# Side-chain swaps in a minibinder against an archaeal ArsR-type protein

The surface covered by the binder was largely helical, a stretch of leucine, valine and aromatic side chains bordered by arginines. It belonged to an HTH arsR-type domain-containing protein from Thermoprotei, and the binder was a helical minibinder of 72 residues.

Target sequence: MSDDIYEALSSLDPVLRHPTRFAIITLLIVSGPQTEGDISKKLRISGGPLSTHIKRLVEAGYVEAKKYPTLRGPRTYIIVTEKGVKAYHEYVSLLERIVDKARRAREKEEKK

Starting binder sequence: MDEEDKVLSFFRKLASSISSPEDFFKFASDGSRERIRRRFARILGEKSDEEIDELIDVAYHLLTLRFIRSLR

Modelled complex:
Amino acid sequence: MSDDIYEALSSLDPVLRHPTRFAIITLLIVSGPQTEGDISKKLRISGGPLSTHIKRLVEAGYVEAKKYPTLRGPRTYIIVTEKGVKAYHEYVSLLERIVDKARRAREKEEKK
Amino acid sequence: MDEEDKVLSFFRKLASSISSPEDFFKFASDGSRERIRRRFARILGEKSDEEIDELIDVAYHLLTLRFIRSLR
Repeated sequence: MSDDIYEALSSLDPVLRHPTRFAIITLLIVSGPQTEGDISKKLRISGGPLSTHIKRLVEAGYVEAKKYPTLRGPRTYIIVTEKGVKAYHEYVSLLERIVDKARRAREKEEKK
Repeated sequence: MDEEDKVLSFFRKLASSISSPEDFFKFASDGSRERIRRRFARILGEKSDEEIDELIDVAYHLLTLRFIRSLR
């Protein structure tokens, strides 16, 4: 059972499974709140596709958009919610099980 | 080659094609997916596009963790 990588893959959260959305939420967790412009520059994602992925994360309850005043006027920041942090950590735990399986297989091959 | 060995070979080849964080994030773009799917279909055998996409997604996630977590 634990050796079936495809079974583990099928249990992954489909919102976070998308590589672009995973990168967005990972960036937000590591760097804190970011504007869409910040995310676009750091991840090299065009604004239209980026806005669509952010909307999907908002709909799942994993991030939220909040306005804050700045010297250049209000700015909208994307911020990970508590639900998003929990979902992300659970998702990463599944990924780490996959990595451990691959590492064990390599170690067995190297000991021959 | 068993299925596990094919999956490991896929991860190794994909990781070797990504040399920088920018390359890694460009790999996640929807425009690159079809090219990657075709390239690795031969290694993975008779897999559906969805099964191959799941493996591509996992490879991207593992590489994302490596590149972004190192910034902590």

The binder's fourth helix lay across target Leu9, Arg17, Pro19, Phe22 and Thr26. Its first helix passed target Ala102 and Arg106, and its second met target Leu43 and Arg44.

All structures and binding effects here came from computation, not experiment. Each mutant was built on and compared with the reference, the best design up to that point. Residues belong to the binder unless marked as the target's.

## 1. Positions 47, 50 and 65

The first mutant had glutamine in place of Lys47, threonine in place of Glu50 and tyrosine in place of Leu65. Lys47 had grazed target Tyr6, Glu50 had no lasting contact, and Leu65 had rested on target Phe22.

Predicted affinity was lower. No reliable binding position emerged, so the idea that tyrosine was too bulky beside target Phe22 remained a conjecture.

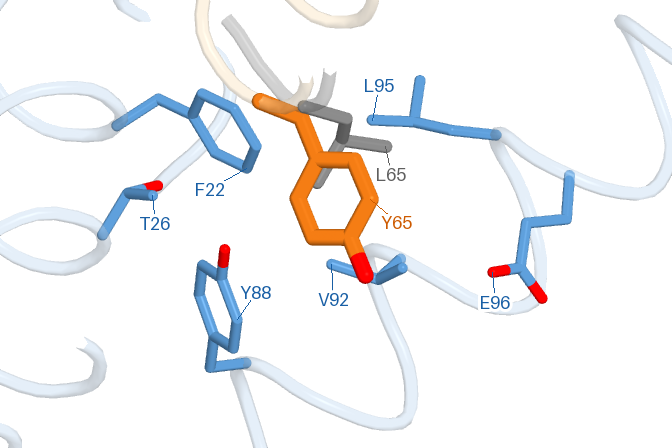
Tyrosine (orange) in place of Leu65 (gray), with target residues (blue) including Phe22, Tyr88 and Val92. Here and below, any dashes link polar atoms that lie close in one sampled model; a bond that most other predictions lack is treated as absent in the text.

## 2. Positions 33, 54 and 57

This mutant carried methionine in place of Arg33, arginine in place of Glu54 and glutamate in place of Asp57. Both original acids had formed salt bridges with target Arg17. Glu54 had also touched target Leu9, while Asp57 and, marginally, Arg33 had met target Pro19.

It was expected to be a weaker binder, and its placement was uncertain. Arginine at 54 may have turned an attraction to target Arg17 into repulsion.

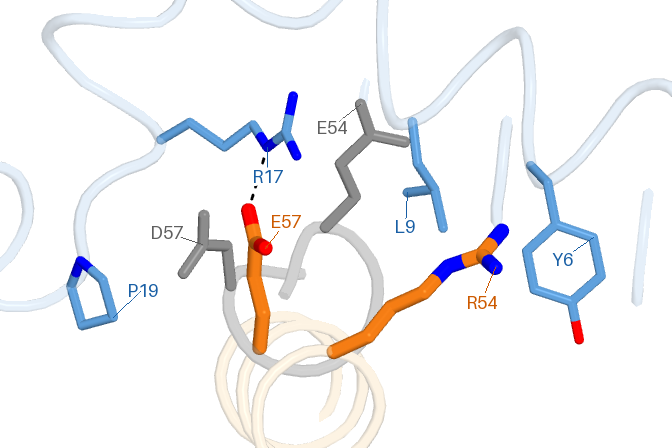
Glutamate in place of Asp57 and arginine in place of Glu54, with target Tyr6, Leu9, Arg17 and Pro19.

## 3. Positions 28, 55 and 60

The swaps were isoleucine in place of Ala28, tyrosine in place of Leu55 and tryptophan in place of Tyr60. Leu55 had lain against target Leu9 and Tyr60 against target Pro19, which Ala28 only brushed.

Predicted affinity fell. Every swap added bulk, making crowding plausible, but the complex was too poorly defined to show it.

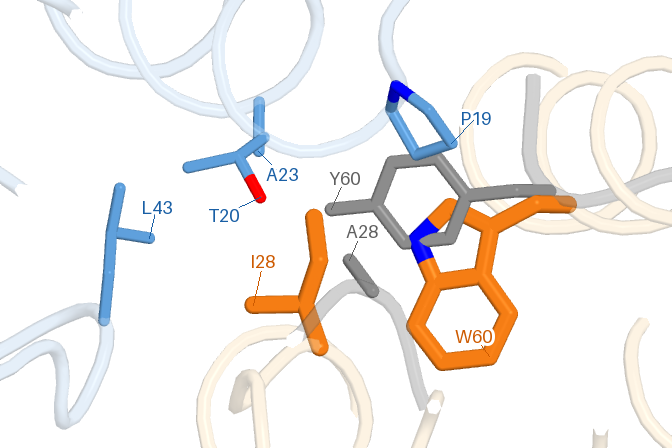
Tryptophan in place of Tyr60 and isoleucine in place of Ala28, with target Pro19, Thr20, Ala23 and Leu43.

## 4. Positions 11, 12 and 54

Alanine in place of Phe11 was combined with glutamate in place of Arg12 and glutamine in place of Glu54. Phe11 had no persistent target contact, Arg12 had been near the similarly charged target Arg106, and Glu54 had paired with target Arg17.

The result was a weaker predicted binder with no dependable pose. Any benefit from easing repulsion at 12 may have been outweighed by neutralizing 54 or by removing a ring that could support the binder's own fold.

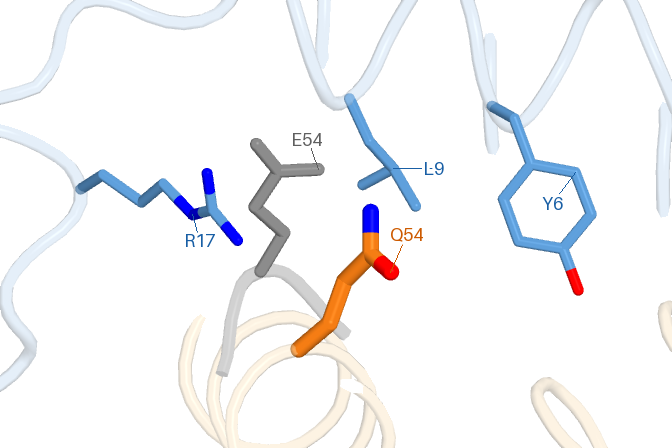
Glutamine in place of Glu54, with target Tyr6, Leu9 and Arg17.

## 5. Positions 3, 12 and 65

Here the binder had tryptophan in place of Glu3, valine in place of Arg12 and phenylalanine in place of Leu65. Glu3 had not engaged the target consistently, Arg12 had neighbored target Arg106, and Leu65 had contacted target Phe22.

Predicted affinity dropped, and the binding mode was unresolved. Together with the tyrosine mutant, this hinted that position 65 had little room for a ring, though neither swap was tested alone.

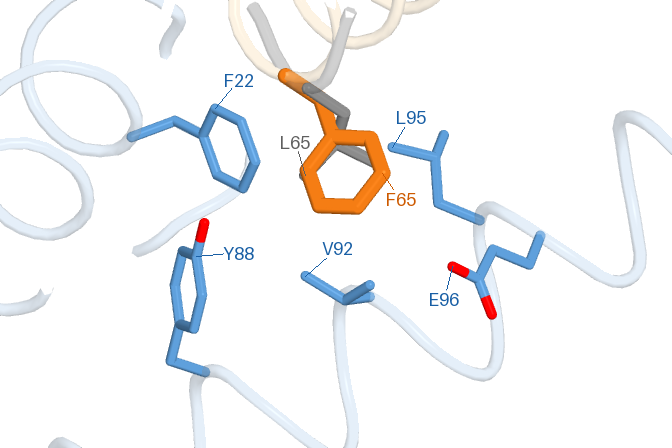
Phenylalanine in place of Leu65, with target Phe22, Tyr88, Val92 and Leu95.

## 6. Positions 15, 47 and 61

This mutant had glutamate in place of Ala15, arginine in place of Lys47 and asparagine in place of His61. Ala15 had no regular target partner, and Lys47 had skimmed target Tyr6. His61 had hydrogen-bonded to target Tyr91 and the backbone of target Arg17, while pressing on both residues and on target Phe22 and Leu95.

It was expected to be a far stronger binder and became the reference. Asn61 kept the hydrogen bonds and gave up only the packing against target Arg17, while contacts at 15 and 47 were unchanged. Glu54 shifted its packing from target Leu9 to Arg17, Leu62 reached target Leu95, and Ile68 left target Val30. A smaller amide may have met the same polar partners with less crowding, but its contribution was not isolated.

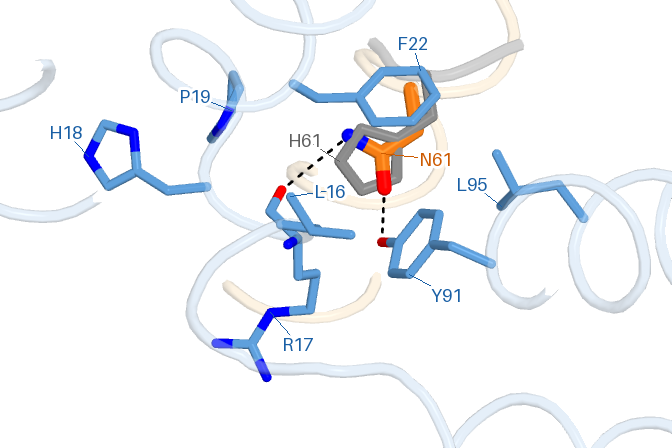
Asparagine in place of His61, with target Arg17, Phe22, Tyr91 and Leu95.

## 7. Positions 54 and 72

The swaps were leucine in place of Glu54, the salt-bridge partner of target Arg17, and glutamine in place of Arg72, which had been in faint contact with target Val30.

Predicted affinity was higher, and this mutant took over as the reference. Leu54 nestled among target Tyr6, Leu9, Ser10 and Arg17, and Gln72 settled against target Val30. Glu4 reached target Ala102 and Asp5 paired with target Arg106, although Asn61 lost target Leu95. Broader nonpolar contact at 54 may have more than repaid the lost salt bridge, which arginine and glutamine had removed without offering a comparably oily surface.

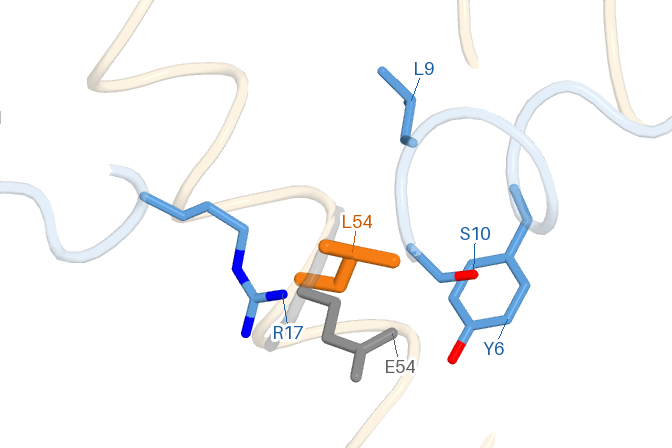
Leucine in place of Glu54, with target Tyr6, Leu9, Ser10 and Arg17.

## 8. Positions 5 and 22

Alanine in place of Asp5 came with aspartate in place of Glu22. The original residues had formed salt bridges with target Arg106 and Arg44, respectively.

Predicted affinity was essentially unchanged, and the reference stood. Asp22 preserved its bridge, whereas Ala5 scarcely reached target Arg106. The ion pair at 5 therefore seemed dispensable, perhaps because water competed for its charges.

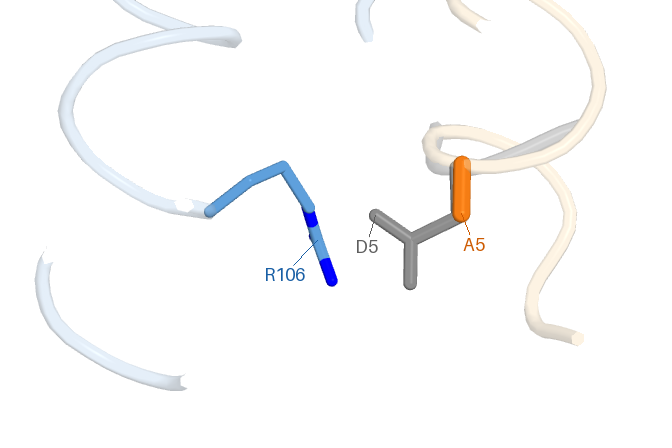
Alanine in place of Asp5, with target Arg106.

## 9. Positions 7, 61 and 72

This mutant carried isoleucine in place of Val7, leucine in place of Asn61 and threonine in place of Gln72. Val7 had touched target Ile5 and Gln72 target Val30. Asn61 had hydrogen-bonded to target Tyr91 and the target's Arg17 backbone.

A far weaker binder was predicted, with no trustworthy pose. Leucine resembles asparagine in size, but its side chain cannot hydrogen-bond, so it may have left those target groups unsatisfied.

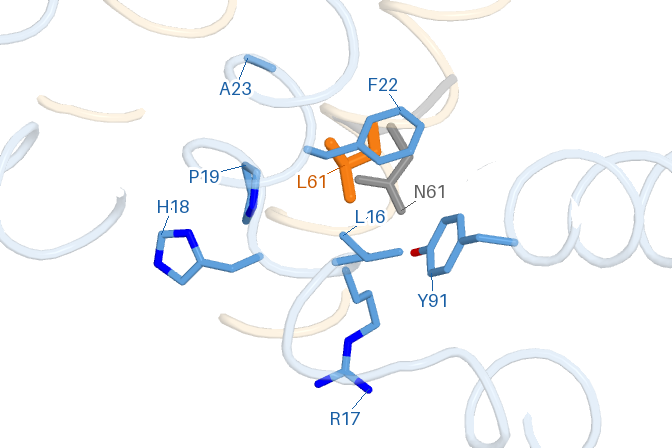
Leucine in place of Asn61, laid onto the earlier design's pose, with target Arg17, Phe22 and Tyr91.

## 10. Positions 2 and 28

The binder received serine in place of Asp2 and isoleucine in place of Ala28. Neither original residue had held a stable contact with the target.

The mutant was expected to bind about as well as the reference and was not kept. Ser2 found no partner, Ile28 just brushed target Pro19 and Ala23, and Asp5 lost its packing against target Arg106. Isoleucine at 28 appeared tolerated, making it a less likely cause of the third mutant's decline.

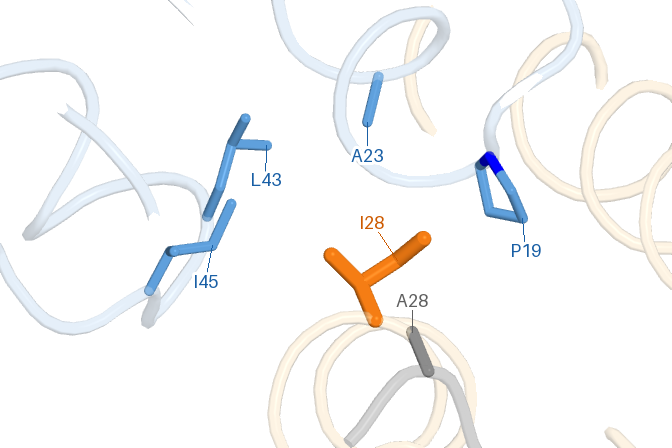
Isoleucine in place of Ala28, with target Pro19, Ala23, Leu43 and Ile45.

## 11. Positions 25 and 61

Valine in place of Phe25 was paired with phenylalanine in place of Asn61. Phe25 had covered target Leu43 and Arg44, and Asn61 had made its hydrogen bonds beside target Phe22.

Predicted affinity was much lower, and the binder could not be placed with confidence. As with leucine, a nonpolar residue at 61 probably forfeited the hydrogen bonds, though shrinking Phe25 could also have contributed.

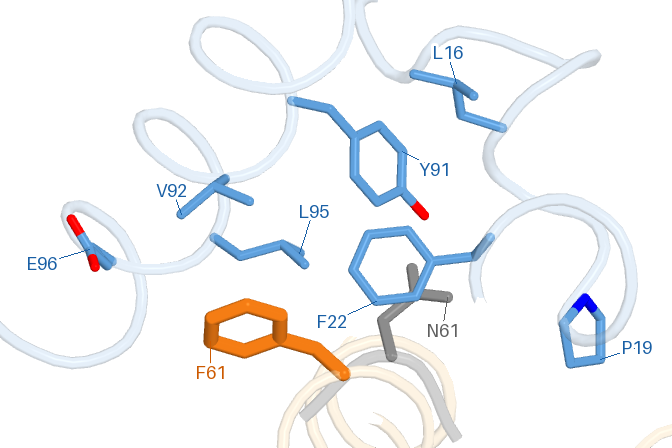
Phenylalanine in place of Asn61, with target Pro19, Phe22, Tyr91 and Leu95.

## 12. Positions 5, 8 and 54

The swaps were lysine in place of Asp5, arginine in place of Leu8 and phenylalanine in place of Leu54. Asp5 had paired with target Arg106, Leu8 had met target Ala102 and Arg103, and Leu54 had spanned target Tyr6, Leu9, Ser10 and Arg17.

The mutant was expected to be a weaker binder. Lys5 bridged to target Glu109 and Asn61 regained target Leu95, but Arg8 lost target Arg103, Phe54 lost target Tyr6 and Ser10, and Glu4 left target Ala102. Positive charge probably suited this arginine-rich edge poorly, and a flat ring may have fitted position 54 less closely than leucine.

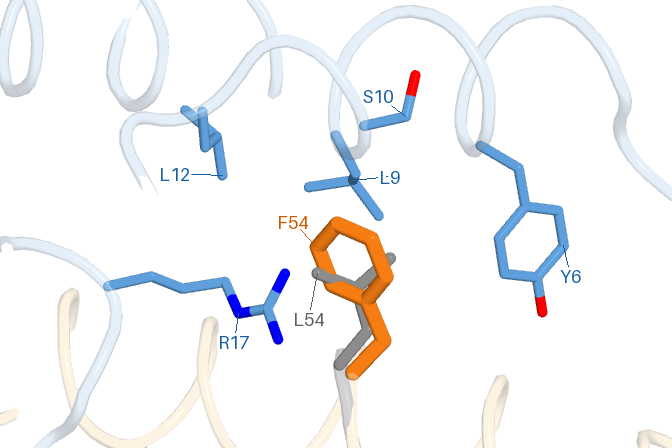
Phenylalanine in place of Leu54, with target Tyr6, Leu9, Ser10 and Arg17.

## 13. Positions 4, 5 and 8

This mutant had proline in place of Glu4, alanine in place of Asp5 and phenylalanine in place of Leu8. Glu4 had touched target Ile5 and Ala102, Asp5 target Arg106, and Leu8 target Ala102 and Arg103.

Predicted affinity rose, making it the new reference. Phe8 extended across target Val99, Ala102, Arg103 and Arg106. Pro4 kept its predecessor's contacts, and Ala5 lay against target Ala105 and Arg106. Met1 and the Asp2 backbone reached target Glu109, while Asp57 lost its bridge to target Arg17. The ring's wider coverage was a plausible source of the gain, as was proline's stiffening of the start of the helix. Alanine at 5 had brought no evident benefit earlier.

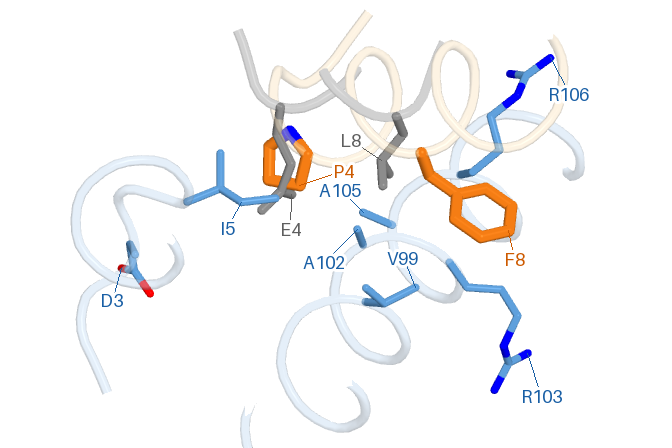
Phenylalanine in place of Leu8 and proline in place of Glu4, with target Ile5, Val99, Ala102, Arg103 and Arg106.

## 14. Positions 3, 8 and 22

Glutamine in place of Glu3 accompanied leucine in place of Phe8 and arginine in place of Glu22. Glu3 had hydrogen-bonded to target Tyr6, Phe8 had stretched from target Val99 to Arg106, and Glu22 had paired with target Arg44.

Predicted affinity was lower. Gln3 disengaged, Leu8 fell short of target Val99, and Arg22 put a positive charge beside target Arg44. Met1, Asp2 and Ala5 also lost contacts, though Asp57 recovered its salt bridge. Any of the swaps could have been responsible.

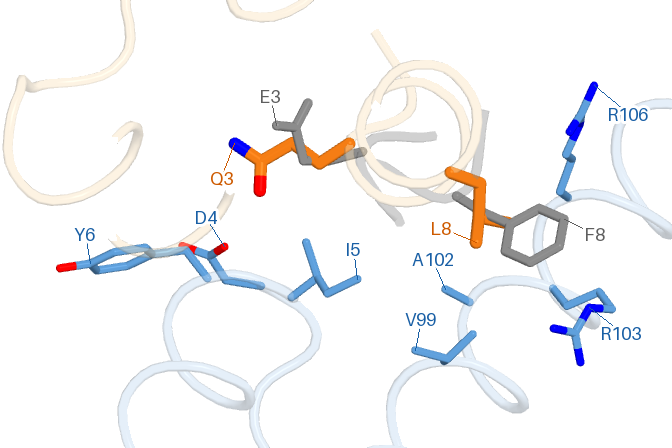
Leucine in place of Phe8 and glutamine in place of Glu3, with target Tyr6, Val99, Ala102, Arg103 and Arg106.

## 15. Positions 4, 5 and 8

The mutant carried tyrosine in place of Pro4, methionine in place of Ala5 and leucine in place of Phe8. The originals had together covered target Ile5, Val99, Ala102, Arg103, Ala105 and Arg106.

It was expected to be a much weaker binder. Tyr4 kept proline's partners, but Met5 traded target Arg106 for Glu109, and Leu8 retained only target Ala102. Asp2 and Glu3 lost their hydrogen bonds, while Asp57 and Ile68 regained earlier contacts. Larger residues at 4 and 5 may have propped the first helix away from the target, compounding the loss of the ring at 8.

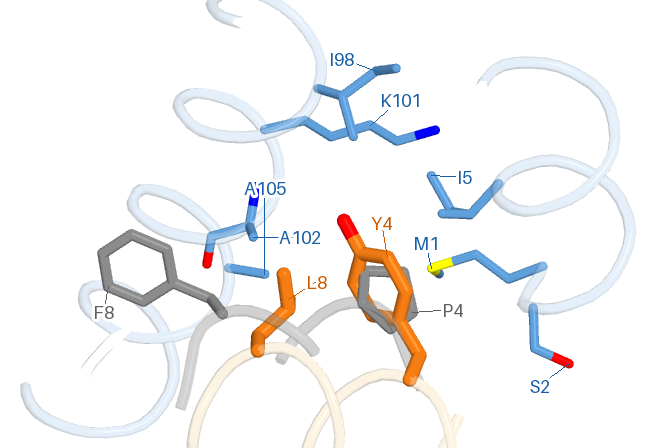
Tyrosine in place of Pro4 and leucine in place of Phe8, with target Ile5, Ile98, Lys101, Ala102 and Ala105.

## 16. Positions 1, 2 and 33

The swaps were proline in place of Met1, serine in place of Asp2 and glutamine in place of Arg33. Met1 had lain on target Arg106 and Glu109. Asp2 had made a backbone hydrogen bond to target Glu109 despite their like charges, and Arg33 had grazed target Pro19.

Predicted affinity stayed about level, so the reference was retained. Ser2 and Gln33 added hydrogen bonds to target Glu109 and Thr20, respectively, and Asp57 again paired with target Arg17. Pro1 made little contact, however, and Ala5 and Leu54 lost target Ala105 and Tyr6. The gains and losses may have canceled.

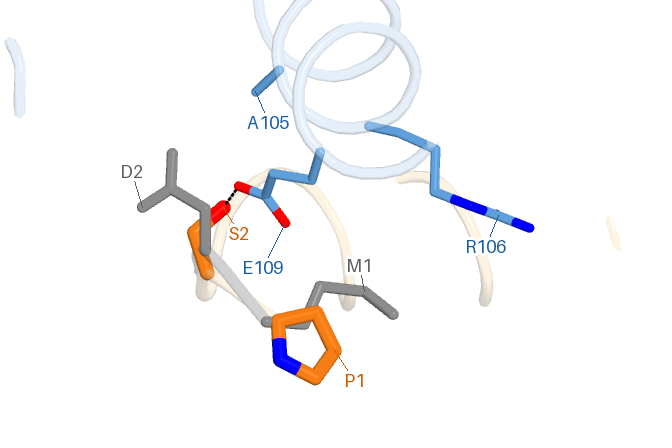
Serine in place of Asp2 and proline in place of Met1, with target Ala105, Arg106 and Glu109.

## 17. Positions 2, 8 and 64

This mutant had asparagine in place of Asp2, tryptophan in place of Phe8 and leucine in place of Thr64. Asp2 had adjoined target Glu109, Phe8 had covered target Val99, Ala102, Arg103 and Arg106, and Thr64 had sat against target Phe22, Ala23 and Thr26.

A weaker binder was predicted. Trp8 and Leu64 reached no new partners, and Asn2 added a hydrogen bond to target Glu109. Val58 gained target Arg17, but Met1, Glu3 and Ala5 lost packing contacts. Extra bulk may have disturbed the fit, although the contacts did not single out a cause.

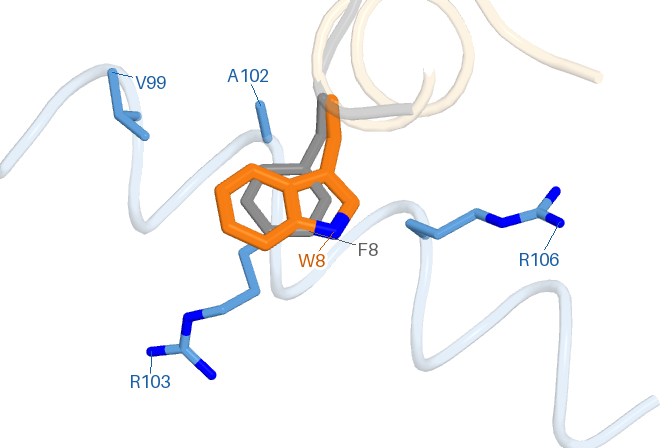
Tryptophan in place of Phe8, with target Val99, Ala102, Arg103 and Arg106.

## The best design and the target's preferences

The best design was mutant 13, which combined Glu15, Arg47 and Asn61 from mutant 6, Leu54 and Gln72 from mutant 7, and its own Pro4, Ala5 and Phe8. Its predicted affinity was far higher than that of the starting binder, and its interface was modelled with confidence.

Final binder sequence: MDEPAKVFSFFRKLESSISSPEDFFKFASDGSRERIRRRFARILGERSDEEIDLLIDVAYNLLTLRFIRSLQ

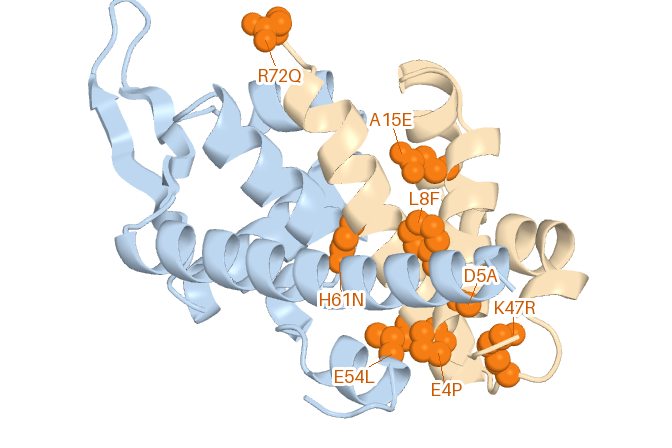
The final complex, with the target in pale blue, the binder in pale orange and side chains that differ from the start as orange spheres.

Because swaps always came in groups, the preferences at single positions were inferences. On the fourth helix, the predictions favored a compact polar residue at 61, with asparagine hydrogen-bonding to target Tyr91 and the target's Arg17 backbone. They also favored leucine at 54, among target Tyr6, Leu9, Ser10 and Arg17. Thr64, Leu65 and Ile68 supplied modestly sized side chains for the surface around target Phe22 and Thr26.

On the first helix, the predictions favored phenylalanine at 8, lying between target Val99 and Arg106, with small residues at 4 and 5. On the second, an acid of either length at 22 suited target Arg44, alongside Phe25 on target Leu43.

The features to avoid, judging by the mutants with lower predicted affinity, were nonpolar residues at 61, rings at 54 or 65, extra bulk at 4, 5 or 64, and positive charge at 8, 22 or 54, next to the target's arginines. Overall, the predictions favored close nonpolar fit and satisfied central hydrogen bonds over additional polar contacts at the rim.